Side-chain substitutions in an antibody Fv against an Acinetobacter HTH asnC-type protein

The target is an HTH asnC-type domain-containing protein from Acinetobacter, and the sequence used here may represent a single domain of it. The site is a largely helical surface, joining a helix near the start of this sequence to the acidic helix and hydrophobic tail at its end. The binder is an antibody Fv of 227 residues.

Target sequence: MNVSIAQQNERIDNRILNALRIEDRLSRVALAKKTGLDLEDVKISIQRLKKQGYVETRGSACFLTELAEDVCF

Starting design: VH: QVQLVQSGAEVKKPGASVKVSCKASGYTFADRALHWVRQAPGQGLEWMGYIYPKEGIIKYNEKFKGKATMTSDTSASTAYMELSSLRSDDTAVYYCARVRYKRRKFEYYWGQGTTVTVSS VL: DIVMTQSPSTLSASVGDRVTITCKASQSLDMMRAWYQQKPGKAPKLLISDTTNLQSGVPSRFSGSGSGTEFTLTISSLQPDDFATYFCQQVYFGPATFGQGTKLEIK

Predicted structure:
Amino acid sequence: MNVSIAQQNERIDNRILNALRIEDRLSRVALAKKTGLDLEDVKISIQRLKKQGYVETRGSACFLTELAEDVCF
Amino acid sequence: QVQLVQSGAEVKKPGASVKVSCKASGYTFADRALHWVRQAPGQGLEWMGYIYPKEGIIKYNEKFKGKATMTSDTSASTAYMELSSLRSDDTAVYYCARVRYKRRKFEYYWGQGTTVTVSS
Amino acid sequence: DIVMTQSPSTLSASVGDRVTITCKASQSLDMMRAWYQQKPGKAPKLLISDTTNLQSGVPSRFSGSGSGTEFTLTISSLQPDDFATYFCQQVYFGPATFGQGTKLEIK
């Protein structure tokens, strides 16, 4: 069964958010390894999540924002 | 000790409006998002939206756009939800809730609920 | 659009019984799953987060399990205090989706 591009992006984004809520301060490479996602998909997802205000980065490290912590409901 | 205290029960006629308040204490109100959830009699929970005062963000469940208006007064540490053009199917208990997930720690705080009854 | 369906809608059981409540999502998003208990006139109480994480102060007879689209709440030996309505939850960042509830009644 084929899923829409939007649904696929949502699945990728959710896997990354779930990994970060368990362990933050992860690089994009570490996220790819922990999630089993392709690294390019991870990079694109991080950009989407930053635009949404759910992820921030410091150097190579990715973190959940305070907003993401409050709206995981 | 995080505490959310809501305004009292309301009885309204169809077509009226109501404004429910939720006064927060035990944390810096402006820094955290606050959710609204409703529960019709004998029914499940429905998420209505959140307000995030720090960035001026308000998100509504699409079902409640045009019905609900969320605001806040940071100086009073109080969130408000106004329901307009009330109908009998707006009868429900309305909750404010604060949630926070950080490093495997879940914090959930609920107001005591505000019963809004809409009857002819 | 995710739909959460609980089964059964009503469950009649006796003190000491082992009971299981099931929640199915219309699709898997690998997101946080939670269980709440609610008694009449009270706000919901979080029992389990992250599918299996028992919250502080919740008796160990409560447990959660599941993966993909299906997850469960189990009470290993039902106590009088456990007669209540139970809700499952699946979360997106932003909107929350709740099951319709399961009323657990004394037989």

Every structure described here, and every gain, loss or absence of change in binding, is a computational estimate rather than a measurement. Binder residues carry the prefix H: or L: for the heavy or light chain, and target residues carry none. Numbering runs sequentially along each chain and follows no antibody scheme. Each mutant is made from, and compared with, the working design, meaning the best design up to that point.

(1) The first mutant combines H:Asp31His in CDR-H1 with H:Arg103Tyr in CDR-H3. The aspartate only grazes Glu66 and Asp70, while the arginine forms a salt bridge with Asp24. Here the pair keeps predicted binding steady. H:His31 remains peripheral, H:Tyr103 makes a backbone hydrogen bond with Arg21, and H:Lys102 gains salt bridges with Asp24 and Glu69. The lysine may therefore compensate for the missing arginine. Neither substitution is retained.

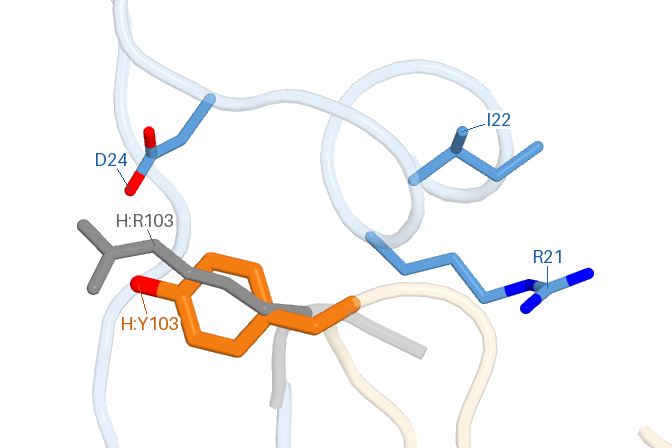
H:Arg103Tyr is shown near Arg21, Ile22 and Asp24, with the old side chain in gray, the new one in orange and target residues in blue. The close-ups each come from a single predicted structure, whose polar contacts are dashed; the text goes by what most predictions agree on, which may be fewer bonds.

(2) Consider L:Ser28Glu, at a CDR-L1 serine with no persistent target contact. Relative to the working design, predicted affinity is neither raised nor lowered. The glutamate brushes Arg11 without forming a salt bridge, and the backbone of L:Asp30 loses its hydrogen bond to Asn18. A complementary charge probably offers little when so loosely engaged. The serine stays.

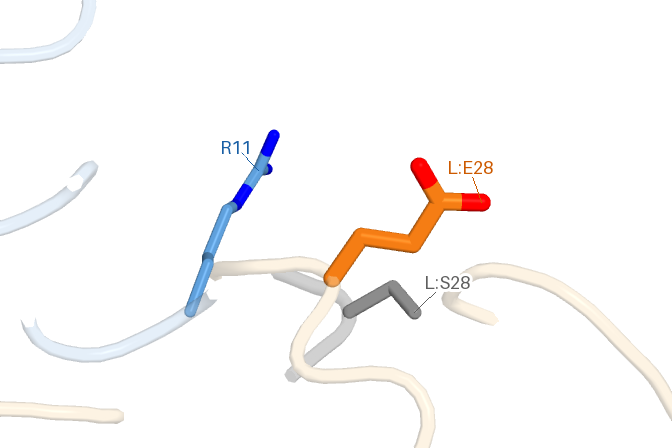
L:Ser28Glu is shown beside target residue Arg11.

(3) L:Asp30His replaces the CDR-L1 aspartate whose backbone bonds to Asn18. It would seem that this substitution leaves computed affinity where it was. The histidine preserves that bond, which needs no particular side chain, and rests against Arg15, apparently to little net benefit. The working design is unchanged.

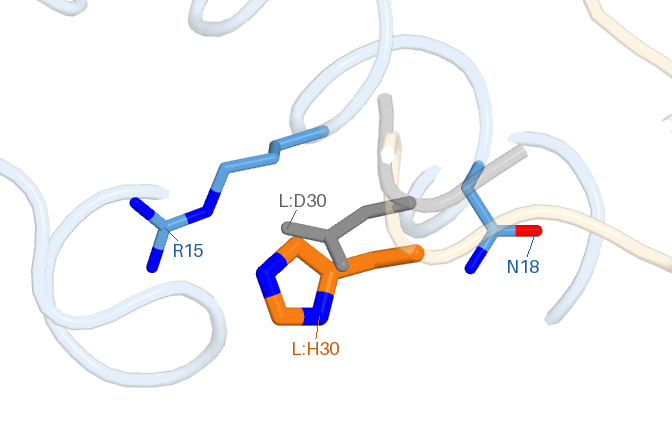
L:Asp30His is shown with target residues Arg15 and Asn18.

(4) L:Leu29Tyr alters the intervening residue, a leucine lying against Arg11. With this substitution, the binder is predicted to grip the target better. The tyrosine spreads across Glu10, Arg11 and Asn14 and hydrogen-bonds to Glu10, while elsewhere H:Arg103 gains a backbone bond with Arg21. A broad ring with a polar tip plausibly suits this polar helix face better than an aliphatic side chain does. The mutant becomes the working design.

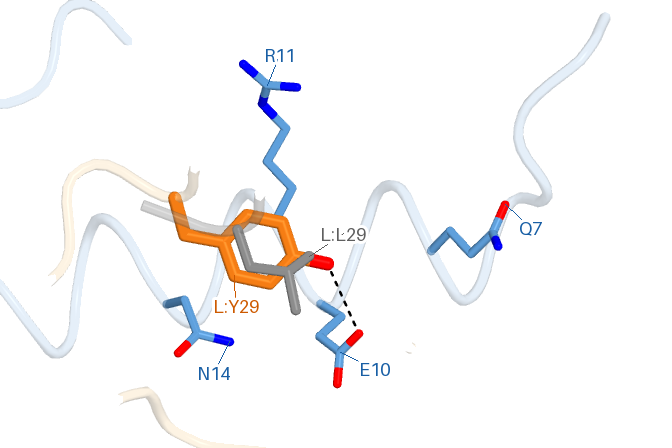
L:Leu29Tyr is shown against target residues Gln7, Glu10, Arg11 and Asn14.

(5) L:Phe93Tyr adds a hydroxyl to a CDR-L3 residue that sits among Asn14, Leu17, Ala68 and Cys72 and bonds to Asn14 through its backbone. Here the substitution raises predicted binding. The tyrosine keeps the same partners, so its own contacts do not explain the gain. Farther away, the backbone of L:Asp1 bonds to Glu10 and L:Gln27 bonds to Arg11, while H:Arg103 loses its salt bridge with Asp24, which may reflect a small adjustment of the interface. L:Tyr93 is carried forward alongside L:Tyr29.

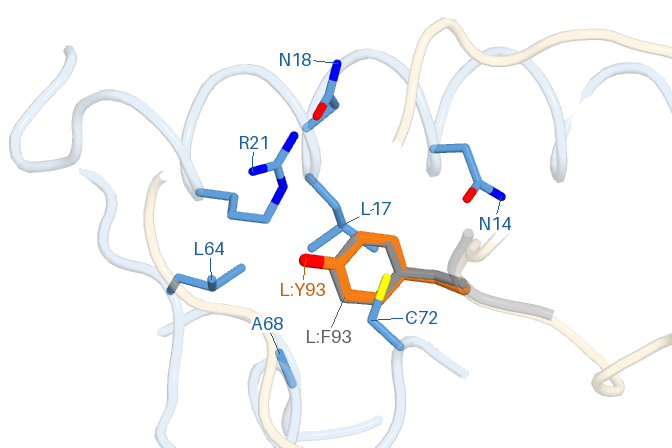
L:Phe93Tyr is shown among target residues Asn14, Leu17, Asn18, Arg21, Leu64, Ala68 and Cys72.

(6) Consider H:Phe106Tyr, the same chemical change at a CDR-H3 residue in marginal contact with Cys72. Relative to the working design, modelled affinity is lowered. The tyrosine only skims Cys72 and Phe73. L:Asp50 gains a salt bridge with Arg21 and L:Tyr93 reaches Val71, while L:Asp1 disengages from Glu10. These mixed changes give no clear cause, although the hydroxyl may be costly to shield from water near the hydrophobic tail. The phenylalanine is kept.

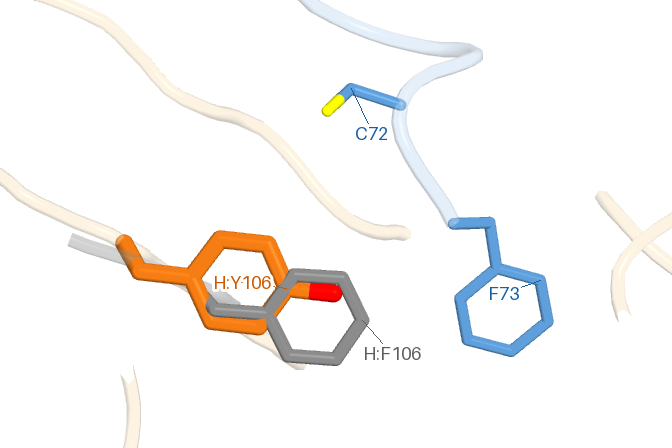
H:Phe106Tyr is shown near target residues Cys72 and Phe73.

(7) L:Tyr92Asn and L:Ala96Phe are made together in CDR-L3. The tyrosine lies against Glu10 and Asn14 and shares a backbone hydrogen bond with Phe73, which the alanine also touches. With both substitutions, the binder is predicted to grip the target far worse. L:Asn92 scarcely reaches Asn14 and Phe73. Phe73 still meets L:Phe96, but leaves H:His35, H:Val37 and H:Trp47 and contacts H:Tyr101. The added ring may crowd Phe73 out of its pocket between the variable domains, though this mutant alone cannot apportion the loss. Both substitutions are discarded.

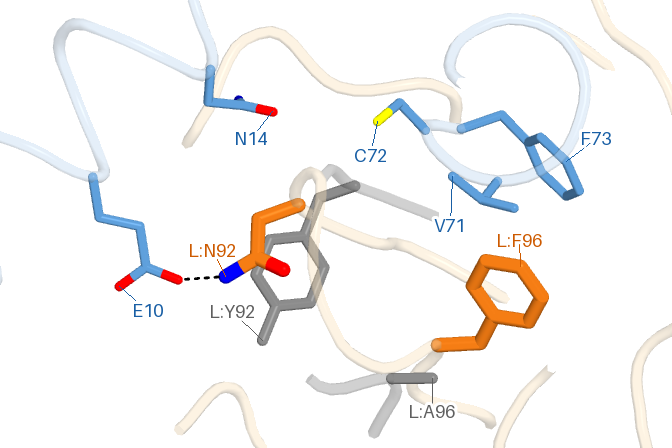
L:Tyr92Asn and L:Ala96Phe are shown with target residues Glu10, Asn14, Val71, Cys72 and Phe73.

(8) L:Tyr93Trp enlarges the ring that contacts Asn14, Leu17, Ala68 and Cys72. It would seem that this leaves predicted affinity unchanged. The tryptophan additionally reaches Asn18, Arg21, Tyr54 and Val71 and bonds to the backbone of Ala68. However, H:Tyr101 loses its hydrogen bond to Arg21 and L:Tyr92 its contact with Glu10, so the gains may be offset by disturbance to neighbouring residues. The working design keeps its tyrosine.

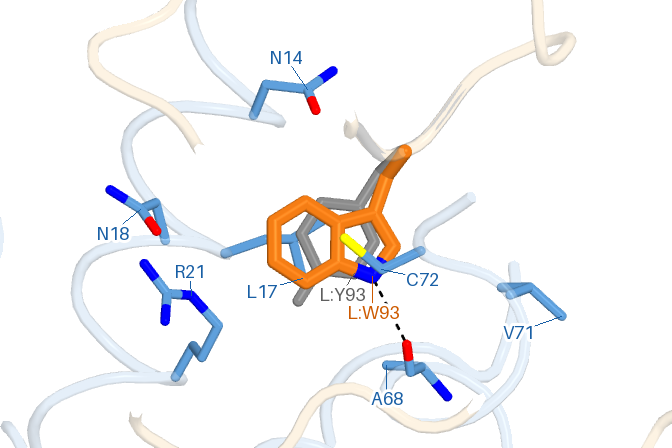
L:Tyr93Trp is shown among target residues Asn14, Leu17, Asn18, Arg21, Ala68, Val71 and Cys72.

(9) L:Tyr92Asn now appears alone, removing the ring that covers Glu10 and Asn14. Here the substitution lowers computed binding. The asparagine retains the backbone bond with Phe73 but gives up the packing, and L:Asp1 loses its bond to Glu10, suggesting that the ring helps hold this edge of the interface. Because the loss is smaller than in mutant 7, L:Ala96Phe probably does additional harm there. The substitution is not retained.

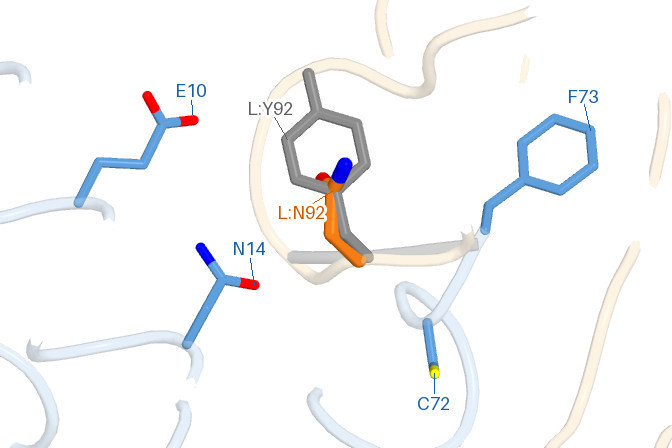
L:Tyr92Asn is shown with target residues Glu10, Asn14, Cys72 and Phe73.

(10) Consider H:His35Leu in CDR-H1, where the histidine bonds to the backbone of Asp70 and abuts Val71 and Phe73. Relative to the working design, predicted affinity is greatly lowered. The leucine makes only glancing contact with Asp70. Phe73 parts from H:Val37 and H:Trp47, and H:Arg32 loses its salt bridge with Glu69. Leucine offers neither a flat ring nor a side-chain hydrogen bond, which together probably help seat the target's tail. The histidine stays.

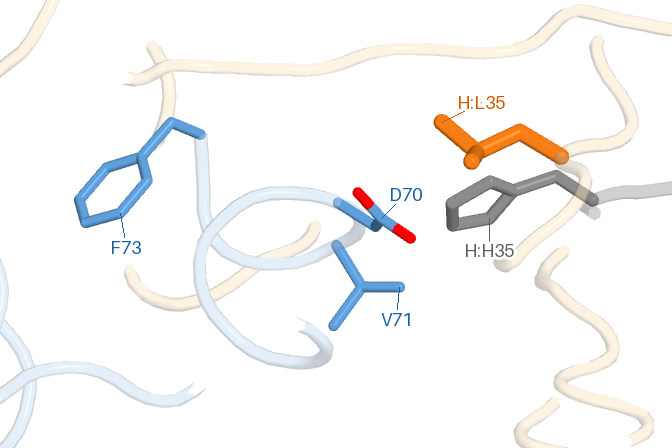
H:His35Leu is shown beside target residues Asp70, Val71 and Phe73.

(11) H:Tyr52Leu replaces a CDR-H2 ring that leans on Leu67. It would seem that this leaves modelled affinity lower. The new leucine hardly meets Leu67, and L:Gln27 loses its bond to Arg11. Hydrophobic character alone appears insufficient here without the reach of the ring. The mutant is set aside.

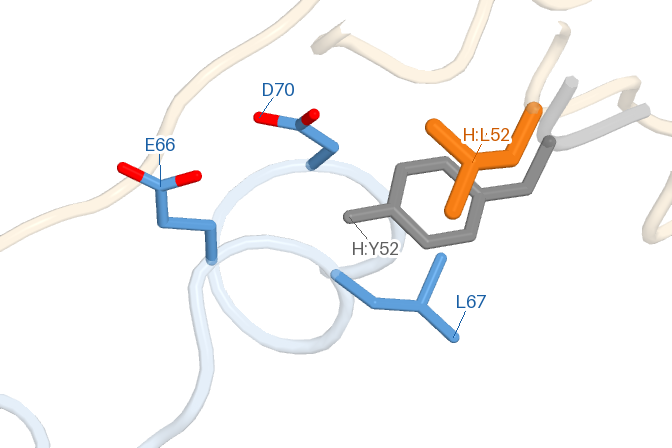
H:Tyr52Leu is shown near target residues Glu66, Leu67 and Asp70.

(12) This mutant pairs H:Arg32Tyr with L:Tyr29Phe. The CDR-H1 arginine forms salt bridges with Glu69 and Asp70, while L:Tyr29 bonds to Glu10 and also covers Arg11 and Asn14. With this pair, the binder is expected to hold the target far more weakly. The binding pose shifts, H:Tyr32 only grazes Asp70, and L:Phe29 has no lasting target contact. Removing polar anchors from both helices is a likely cause, but the two effects cannot be separated. Neither substitution is kept.

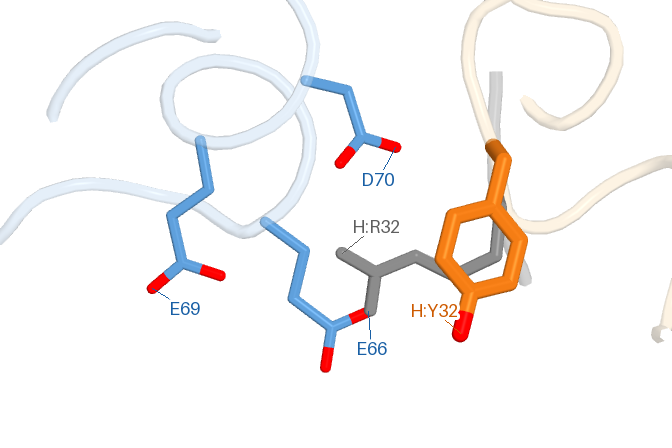
H:Arg32Tyr is shown with target residues Glu66, Glu69 and Asp70.

(13) L:Gln89Met changes a CDR-L3 glutamine that touches Phe73 and hydrogen-bonds to its backbone. Here the substitution sharply lowers predicted binding. Methionine maintains the packing but not the bond. Hydrogen bonds from H:Tyr50 to Tyr54, and from H:Tyr101 and H:Arg103 to Arg21, also disappear, despite new contacts with Arg11 and Ile22. The target's last residue thus seems to need a polar partner as well as a hydrophobic enclosure. The glutamine remains.

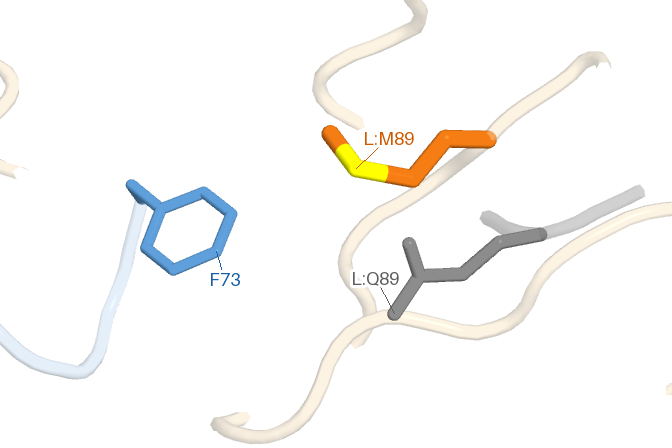
L:Gln89Met is shown beside target residue Phe73.

(14) Consider H:Arg100His together with H:Arg104Thr in CDR-H3. The former arginine makes a salt bridge with Glu69, and the latter lies just within reach of Arg21. Relative to the working design, predicted affinity is raised. H:His100 both rests against Glu69 and hydrogen-bonds to it, H:Thr104 stays marginal, and H:Arg103 gains a bond to the backbone of Ile22. Meanwhile, L:Tyr92 loses contact with Glu10 and L:Tyr93 with Ala68. A closer fit at Glu69 or less positive charge near Arg21 could account for the improvement, and neither is tested alone. Both substitutions enter the working design.

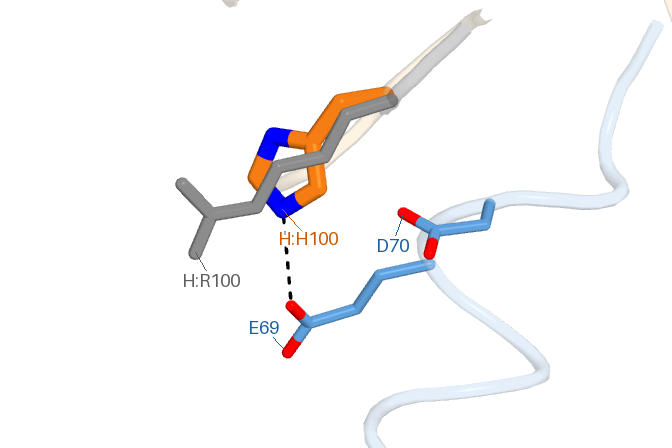
H:Arg100His is shown with target residues Glu69 and Asp70.

(15) L:Tyr92Arg replaces the tyrosine that now lies against Asn14 and shares a backbone bond with Phe73. With this substitution, the binder is predicted to grip the target worse. The arginine keeps that bond and forms a salt bridge with Glu10, but the packing against Asn14 is lost, as is the bond from L:Asp1 to Glu10. Read alongside L:Tyr92Asn, this suggests that the ring is worth more here than an added ion pair. The tyrosine is retained.

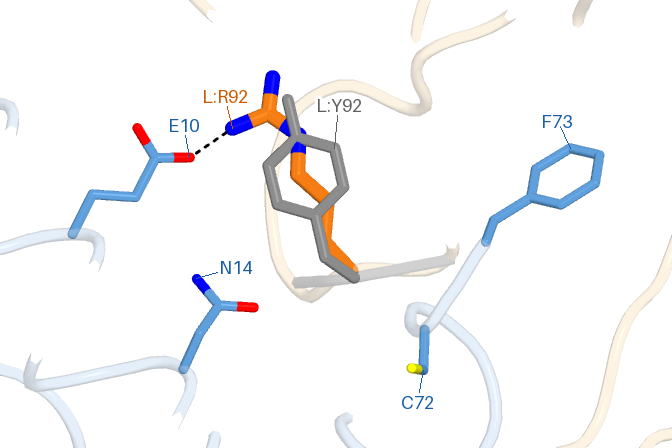
L:Tyr92Arg is shown with target residues Glu10, Asn14, Cys72 and Phe73.

The best design overall is mutant 14, which carries L:Leu29Tyr, L:Phe93Tyr, H:Arg100His and H:Arg104Thr. Its predicted binding is far better than that of the starting design, and its interface is modelled with confidence.

Final design: VH: QVQLVQSGAEVKKPGASVKVSCKASGYTFADRALHWVRQAPGQGLEWMGYIYPKEGIIKYNEKFKGKATMTSDTSASTAYMELSSLRSDDTAVYYCARVHYKRTKFEYYWGQGTTVTVSS VL: DIVMTQSPSTLSASVGDRVTITCKASQSYDMMRAWYQQKPGKAPKLLISDTTNLQSGVPSRFSGSGSGTEFTLTISSLQPDDFATYFCQQVYYGPATFGQGTKLEIK

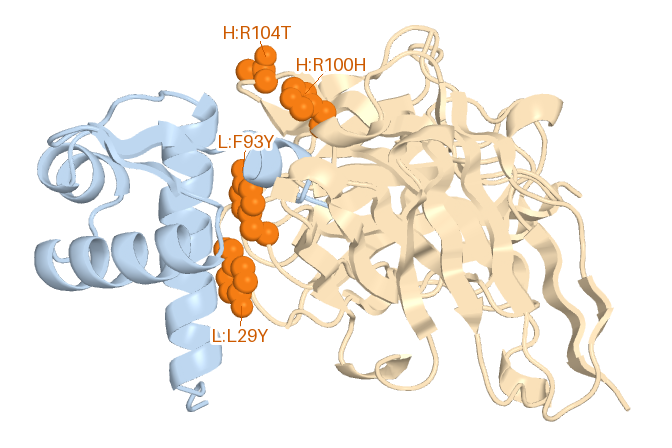
The final complex is shown with the target in pale blue, the binder in pale orange and the side chains that differ from the start as orange spheres.

Taken together, the predictions favor a binder that receives Phe73 between its variable domains, in a pocket lined by H:Val37, H:Trp47, H:Val99, H:Trp110, L:Val91, L:Phe98 and a small L:Ala96. They also favor polar residues at this pocket, H:His35 and L:Gln89, able to bond to the backbone of the tail, although the glutamine's contact is not evident in the final model. Along the acidic helix, the preferred design places positive charge at H:Arg32, H:Lys54 and H:Lys102, an aromatic H:Tyr52 against Leu67, and H:His100 at Glu69, accompanied by H:Thr104. Toward the helix bearing Glu10 and Asn14, it uses L:Tyr29, L:Tyr92 and L:Tyr93, with tryptophan a comparable alternative at the last of these.

The predictions disfavor crowding the Phe73 pocket, making its polar residues hydrophobic, adding a hydroxyl to H:Phe106, removing the rings of H:Tyr52 or L:Tyr92, and stripping the charge of H:Arg32 together with the hydroxyl of L:Tyr29. Extra contacts or a new salt bridge do not by themselves improve computed affinity, particularly when they displace existing packing.